Gripping a surface of β-strands and loops is an awkward chemical problem. Backbone groups need hydrogen-bond partners in just the right places, and greasy side chains sit right beside charged ones. Here that surface belongs to a DUF402 domain-containing protein from Streptomycetaceae, and the binder is a 76-residue minibinder. Every structure and outcome below is a computational prediction, with no experimental measurement behind it.

The target sequence: MLKAGRQKVRYAAAVLHDDGVRIGVTAPWALPRVRDFGFVRFEPGDVFTEHYWRDRWYAVKEVRGPGGRLKGWYCDITRPAVVTDDGVCVEDLDLDLWRSADGGTVLRLDEDEFARSGLAVRDPEAAGRALGALEELEALARGGGFSALLAG

The starting binder: MSRLLRIDLDREDTEEERERAYRRAEREHRRRGLDPRERRQTFEFPLEGGFVRTVTIDYDPETDEITILELRIEQR

Folding the sequences together gives this model.
């Protein structure tokens, strides 16, 4: 019986940008399986441009298909990233958001997983930060998108 | 691209991922004929794209049960 349900995922990514607050990296979708969310499919050959902040409670990932077509943005609610010379360490907090390429679809994801995680009891400040971060991202996604957030 | 970094993500397993890892680890445990005094074992399963799935288990010889201690996916 598995007592801790945590999975550790480690992969290489190429640095595109790092201004000391936000680090942007690129990595291909390299896992062998298609991940089908219904509203989007992540497939071999997709390329993720991933943005992590040292001072924000989310990561924003631009997803393009093999031909360079924008699929949308998959956003994770996380603790702020810890960036060292060796890499970027990120703790996922079980809330996610999807924004379609044209902004016509904005979906909040995995709220039941967040509720079942127990974070609100264990660390109510972090849970508040996570919920606030999701609200911030949703407002951006429904407005003009992430271009201003990702400028630089 | 001038610099590579590693991304380390710590997240909850899905039930599907856990069950798949369990079945594969159980099959390899049975196939290898392991010393019953060696309770902790690690299996590596190659994936496409240079990734390796690593499953660490605890085998209880009294109950003949396998418990997953750790799941890892790592680009090598």
């Amino acid at each position: 019986m598995l007592k801790a349900g945590r999975q550790k995922v480690r992969y290489a990514a190429a640095v595109l940008h790092d201004d000391g607050v936000r680090i942007g990296v690129t990595a291909p979708w390299a896992l062998p399986r298609v991940r089908d969310f219904g509203f989007v499919r992540f497939e071999p050959g997709d390329v993720f441009t991933e943005h992590y902040w040292r001072d924000r409670w989310y990561a924003v990932k631009e997803v393009r298909g093999p031909g360079g077509r924008l699929k949308g943005w998959y956003c994770d609610i996380t603790r702020p990233a810890v960036v060292t010379d060796d890499g970027v360490c990120v703790e996922d907090l079980d809330l996610d958001l999807w924004r379609s390429a044209d902004g016509g679809t904005v979906l909040r994801l995995d709220e039941d997983e967040f509720a079942r995680s127990g974070l609100a009891v264990r660390d109510p400040e972090a849970a508040g930060r996570a919920l606030g971060a999701l609200e911030e991202l949703e407002a951006l996604a429904r407005g003009g998108g992430f271009s201003a957030l990702l400028a630089g | 691209m001038s610099r590579l970094l590693r991304i380390d993500l710590d997240r909850e397993d899905t039930e599907e991922e856990r069950e798949r890892a369990y079945r594969r680890a159980e099959r390899e445990h049975r196939r290898r004929g392991l010393d019953p005094r060696e309770r902790r074992q690690t299996f590596e399963f190659p994936l496409e794209g240079g990734f390796v799935r690593t499953v660490t288990i605890d085998y209880d010889p009294e109950t003949d049960e396998i418990t997953i201690l750790e799941l890892r996916i790592e680009q090598r």

The starting design has no reliable predicted position on the target, so its contacts are unknown. Each variant makes its swaps in the running best and is judged against it.

The first variant, E48→N/I73→R, removes a negative charge from the binder's second strand and puts a positive one on its fourth. It underperforms in silico. There is still no dependable binding mode, and neither swap can be singled out.

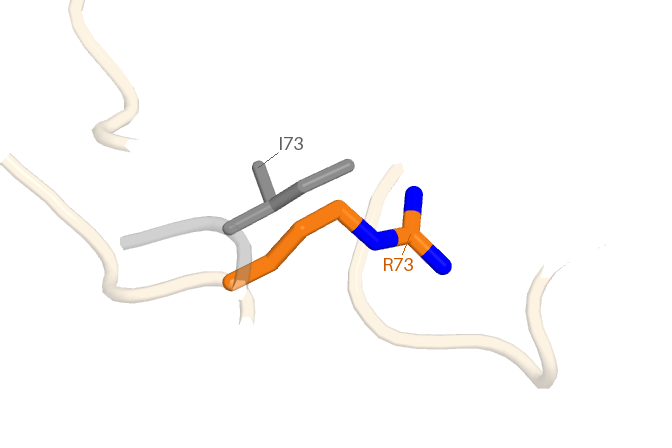
I73→R, with the old binder overlaid on the new pose and no target residue near enough to draw; close-ups show old side chains in gray, new ones in orange and target residues in blue. Dashes in these pictures mark polar contacts in a single prediction; the description keeps to bonds found in a majority of the models.

I7→W replaces a branched aliphatic side chain on the first strand with a large aromatic one. The swap is predicted to be damaging. Bulk could be the trouble, but the placement is too uncertain to say.

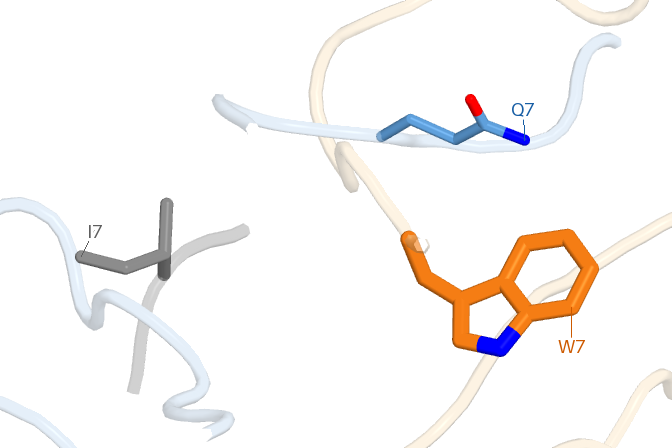
I7→W near target Q7, with the old binder overlaid on the new pose.

In the first helix, R18→M trades a positive charge for a flexible nonpolar chain. This is predicted to be tolerated, leaving the design about level and its position unresolved.

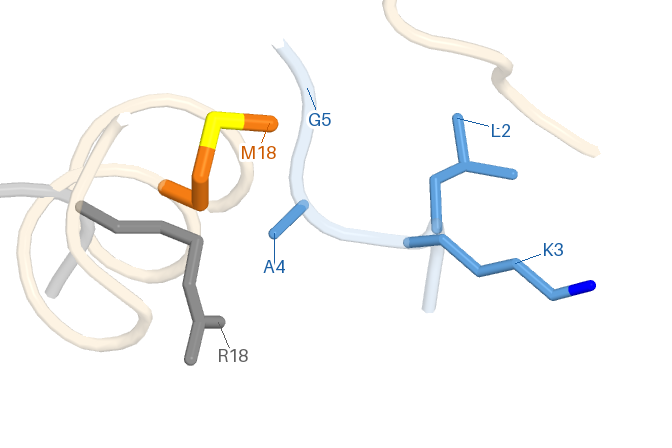
R18→M with target L2, K3, A4 and G5.

R11→Y puts an aromatic ring in place of a charge on the first strand. Expected affinity hardly changes, and no trustworthy interface appears.

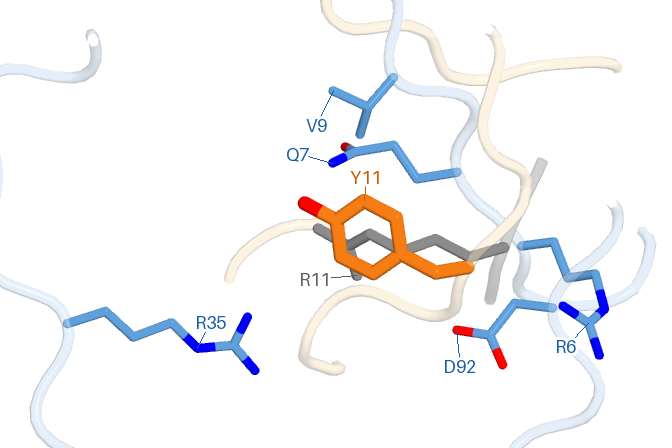
R11→Y with target R6, Q7, V9, R35 and D92.

On the same strand, R6→K keeps the positive charge but changes the group carrying it. The variant performs about like the running best in silico, again without a settled pose.

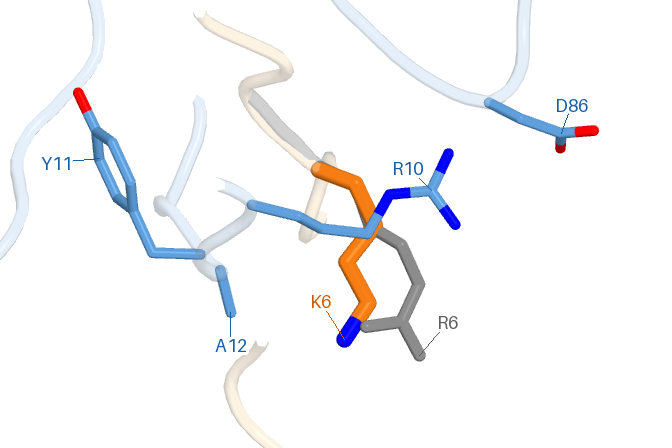
R6→K with target R10, Y11, A12 and D86.

I66→M exchanges a branched hydrophobic residue on the fourth strand for an unbranched one. It is predicted to be tolerated, though where the binder sits remains unclear.

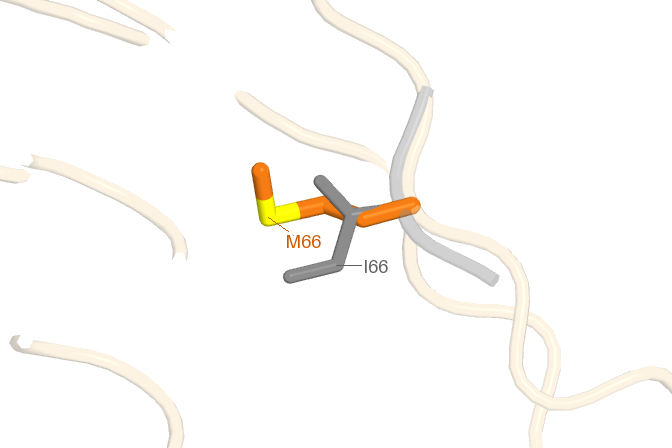
I66→M, with the old binder overlaid on the new pose and no target residue within drawing range.

Further along that strand, E70→I turns an acid into a hydrophobic residue. The swap is expected to reduce affinity, and there are no reliable contacts to explain why.

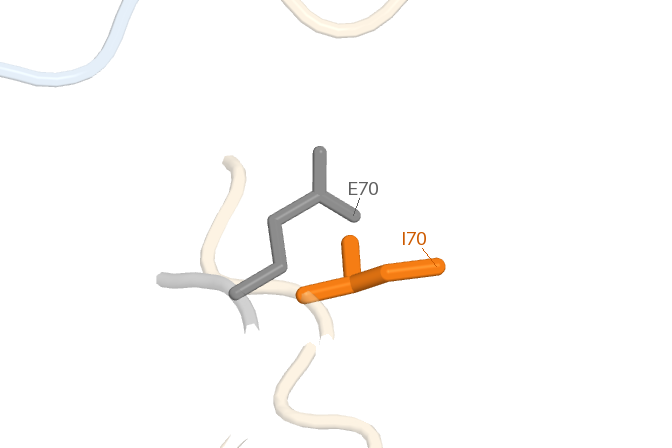
E70→I, with the old binder overlaid on the new pose and no target residue nearby to show.

D8→Y/F51→L adds an aromatic ring to the first strand and takes one from the third. The pair underperforms in silico. The pose stays uncertain, and either swap could be responsible.

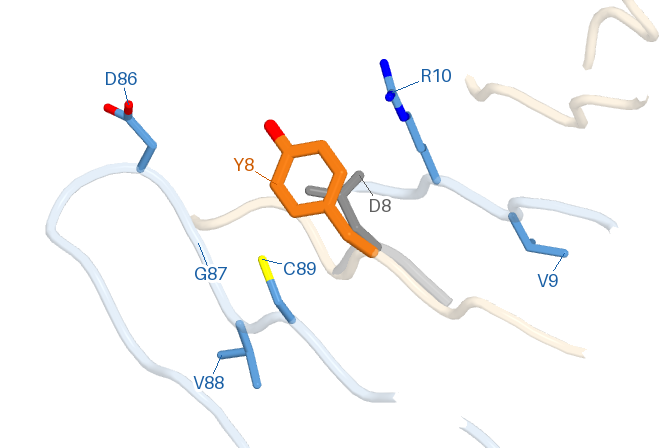
D8→Y with target V9, R10, D86, G87, V88 and C89.

Q75→R places a positive charge near the end of the fourth strand. It is predicted to be damaging, with no credible interface from which to read a cause.

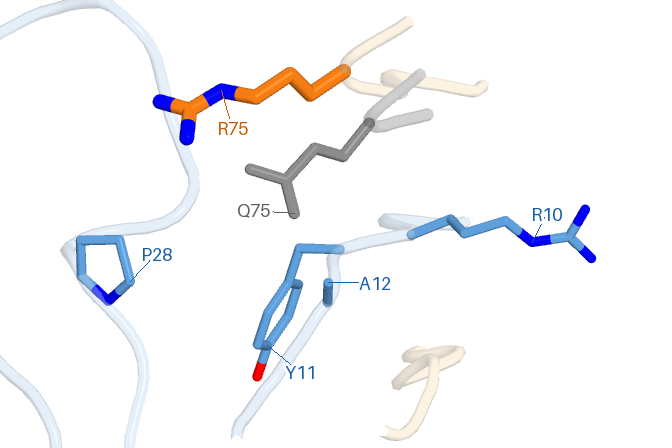
Q75→R with target R10, Y11, A12 and P28.

I73→L, on the same strand, merely moves a branch point one carbon away from the backbone. This variant outperforms the starting design by a wide margin in silico and becomes the running best. The binder now has a confident pose, in which L73 makes backbone hydrogen bonds with target K8 and R10 and rests against target V9 and L31. Leucine's shape may let the strand settle while covering that hydrophobic patch, although with no earlier pose to compare, this is only an inference.

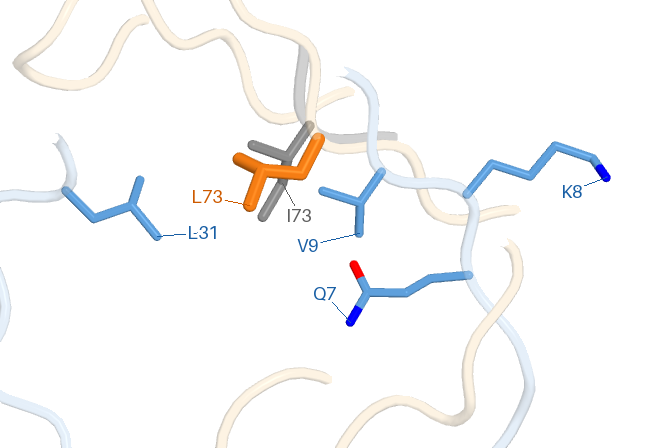
I73→L with target Q7, K8, V9 and L31.

Next comes R11→V. The binder's arginine pairs through its backbone with target Q7, touches target Q7 and D92, and sits near the like-charged target R35. The swap is expected to enhance affinity and is carried forward. Valine keeps the Q7 and D92 contacts without the charge. Binder D8, L9 and E12 gain packing against target R10, Y11 and E113, respectively, while binder L73 loses touch with target V9.

Relief of repulsion and valine's liking for strands may both help. Tyrosine also removed the charge, without predicted benefit, but in a design that had no settled pose.

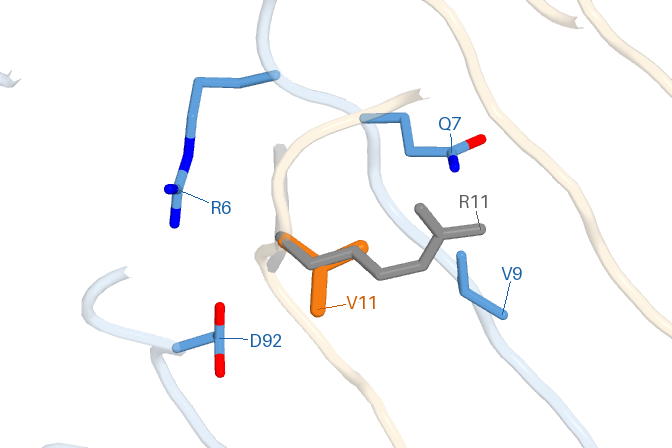
R11→V with target R6, Q7, V9 and D92.

R53→M changes a third-strand arginine that hydrogen-bonds to target Q7. In silico, it underperforms the running best. Methionine finds no lasting contact with the target, so the lost hydrogen bond is the likely cost.

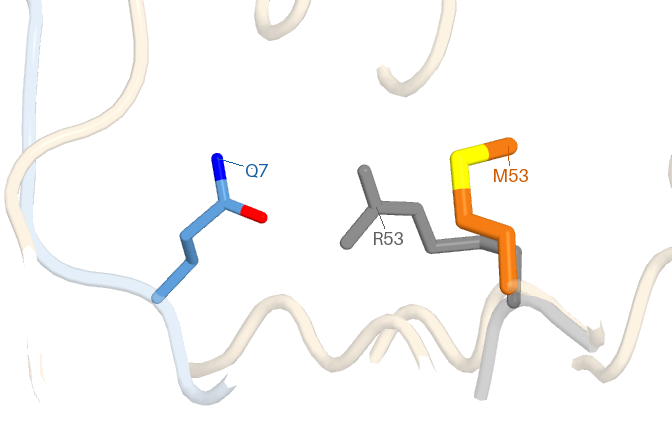
R53→M with target Q7.

R18→E/E74→R reverses two charges. Binder R18 hydrogen-bonds to the backbone of target R6, while binder E74 lies against target R10 and forms a salt bridge with it. Together the swaps are predicted to be severely damaging, and the confident pose disappears. Glutamate cannot donate arginine's hydrogen bond, and arginine at 74 would face another positive charge. Either could matter, and this variant cannot separate them.

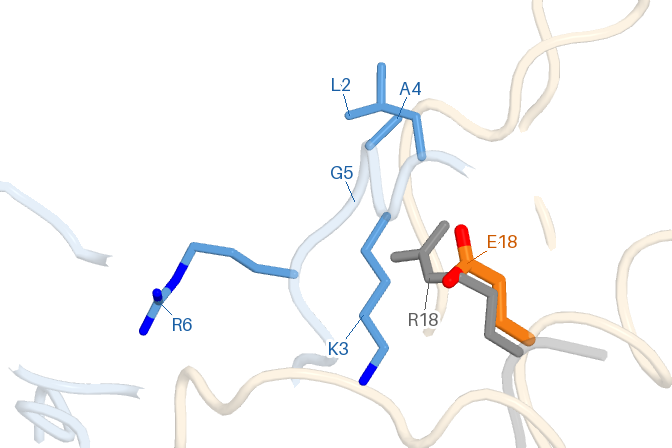
R18→E with target L2, K3, A4, G5 and R6.

R6→M/E12→P alters two first-strand residues. Binder R6 touches target R10 and A12, close to R10's positive charge, and pairs through its backbone with target D86 and V88. Binder E12 touches target A4 and E113, near the negative charges of target D94 and E113. The combination is predicted to be advantageous and becomes the running best.

M6 keeps the backbone bonds and the packing, adding target Y11, while P12 rests on target D92 and D94. Removing like-charge pairings at both positions is a plausible explanation, consistent with the earlier indifference to lysine at 6, but neither swap can take the credit alone.

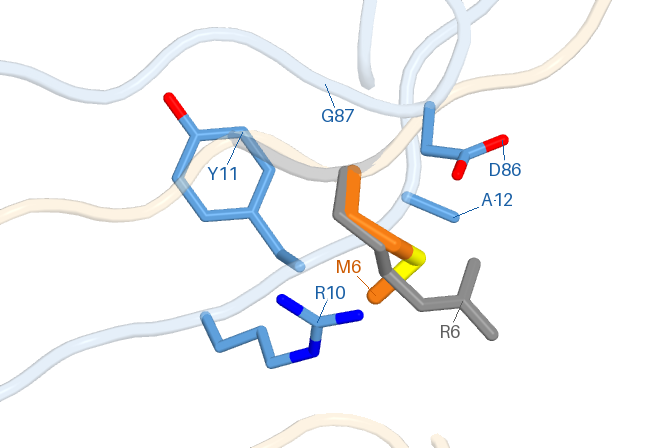
R6→M with target R10, Y11, A12, D86 and G87.

L5→R/D10→R brings two arginines to that strand. Binder L5 pairs with the backbone of target A13 and nestles against target V15, G87 and V88. Binder D10 forms salt bridges with target R6 and K8 and backbone bonds with target V90 and D92. The variant is expected to reduce affinity sharply.

Binder R5 now reaches different partners, making salt bridges with target D76 and D92 near the positive target K61, and binder R10 only touches target D86. The strand appears to have slipped out of register, and its new salt bridges apparently do not repay what is lost.

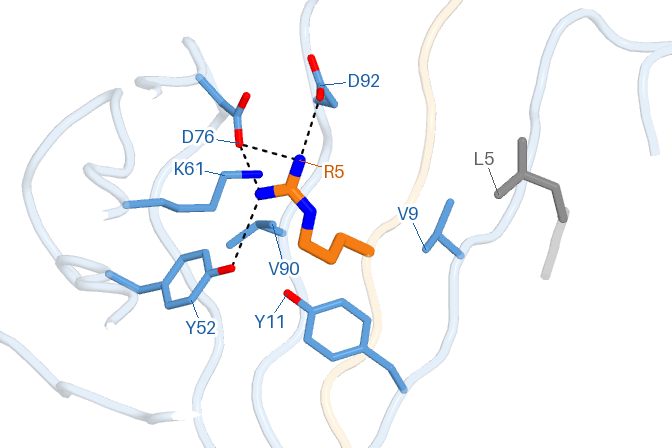
L5→R with target V9, Y11, Y52, K61, D76, V90 and D92, the old binder overlaid on the new pose.

R3→F/E19→L makes two charged residues hydrophobic. Binder R3, in the opening loop, touches target V15 and pairs with its backbone, while the helix residue E19 leans on target L2. The pair underperforms badly in silico. The binder shifts: F3 moves to target V9 and D92, L19 has no stable partner, and binder E48 and F51 lose target P32 and L31. The added hydrophobicity may encourage a different placement, though which swap drives it is unknown.

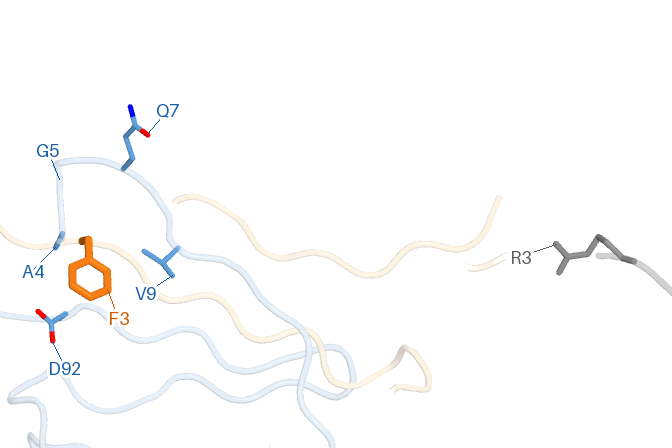
R3→F with target A4, G5, Q7, V9 and D92, the old binder overlaid on the new pose.

R3→A cuts that same arginine, which lies against target V15, down to a methyl group. It is predicted to be tolerated, and the running best stands. Alanine loses the packing but keeps the backbone bond to V15, suggesting that the arginine side chain contributes little.

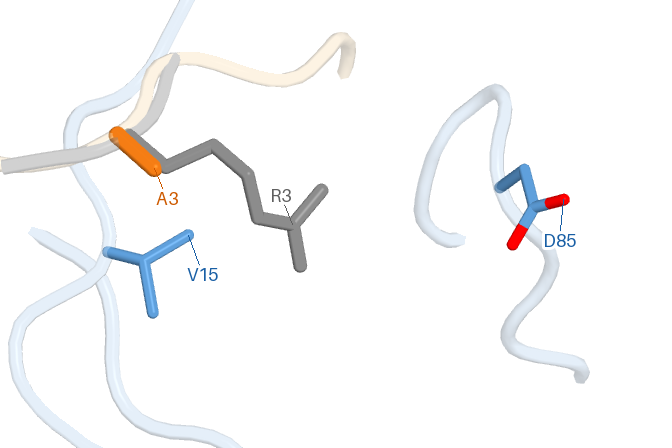
R3→A with target V15 and D85.

V11→R/D13→P restores one arginine and puts proline in the loop after the first strand. Binder V11 contacts target Q7 and D92, while binder D13 hydrogen-bonds to the backbone of target G5 and touches G5 and Q7. A large loss of affinity is expected. The pose moves, leaving R11 bonded to the backbone of target D85 and P13 without a steady partner, and binder I7, L9 and D10 lose packing contacts. Arginine already fared worse than valine at 11, and proline lacks a backbone NH, so both may contribute.

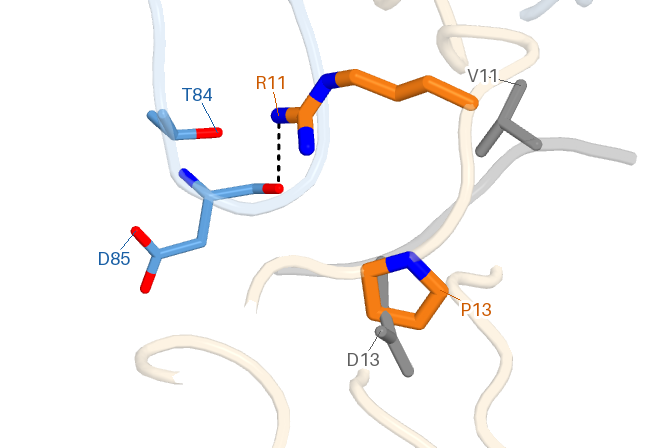
V11→R/D13→P with target T84 and D85, the old binder overlaid on the new pose.

R20→E reverses a helix charge that sits near target R33. The variant performs about the same in silico and is not kept. Glutamate makes no consistent target contact, so the original repulsion probably costs little.

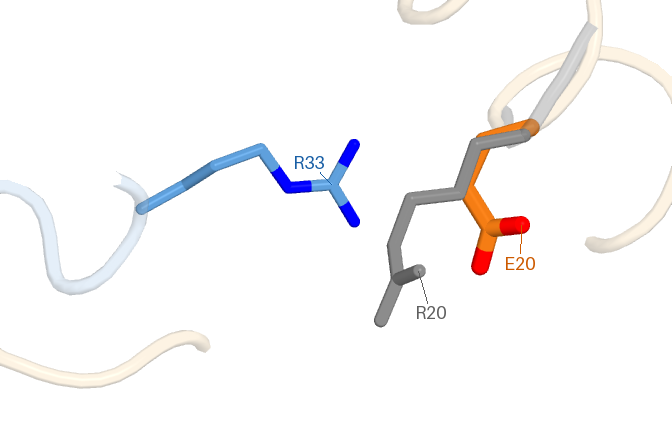
R20→E with target R33.

The best design overall carries R6→M/R11→V/E12→P/I73→L. It far outperforms the start in silico and has a confident predicted interface.

Its sequence: MSRLLMIDLDVPDTEEERERAYRRAEREHRRRGLDPRERRQTFEFPLEGGFVRTVTIDYDPETDEITILELRLEQR

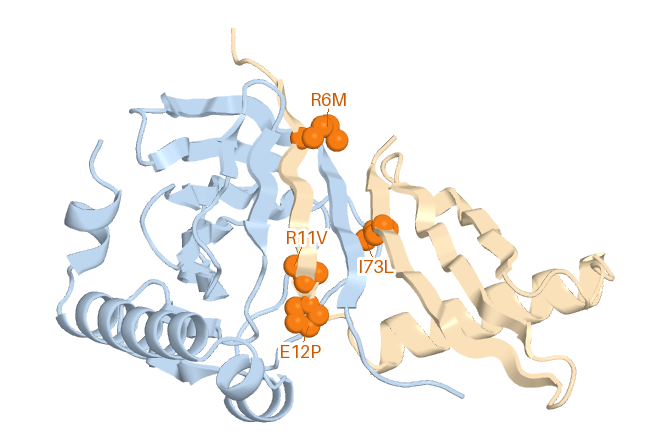
The final complex, with the target in pale blue, the binder in pale orange and the side chains that differ from the start as orange spheres.

What the predictions favor against this target is backbone pairing held in register. The binder's first strand and flanking loops bond to the target from G5 to V15 and from D86 to D92, while its fourth strand bonds to target K8 and R10. Hydrophobic residues suit binder positions 5, 7 and 9, which cover a patch including target Y11, V15, V25, Y52, V88 and V90. Leucine at 73 brings the largest predicted gain. Valine is favored at 11, as are methionine at 6 and proline at 12, tested only together.

The modelled polar contacts call for acids at binder 8 and 74 beside target R10, and at 10 beside target R6 and K8. They also favor keeping binder D13, R18 and R53 for their hydrogen bonds to target G5, R6 and Q7, though of these only the bond from R53 was tested alone. Binder positions 3 and 20 look more forgiving, accepting alanine and glutamate. The predictions advise against arginine at binder 11, and against combinations that reverse paired charges, put charge into the hydrophobic patch or disturb the strand's register.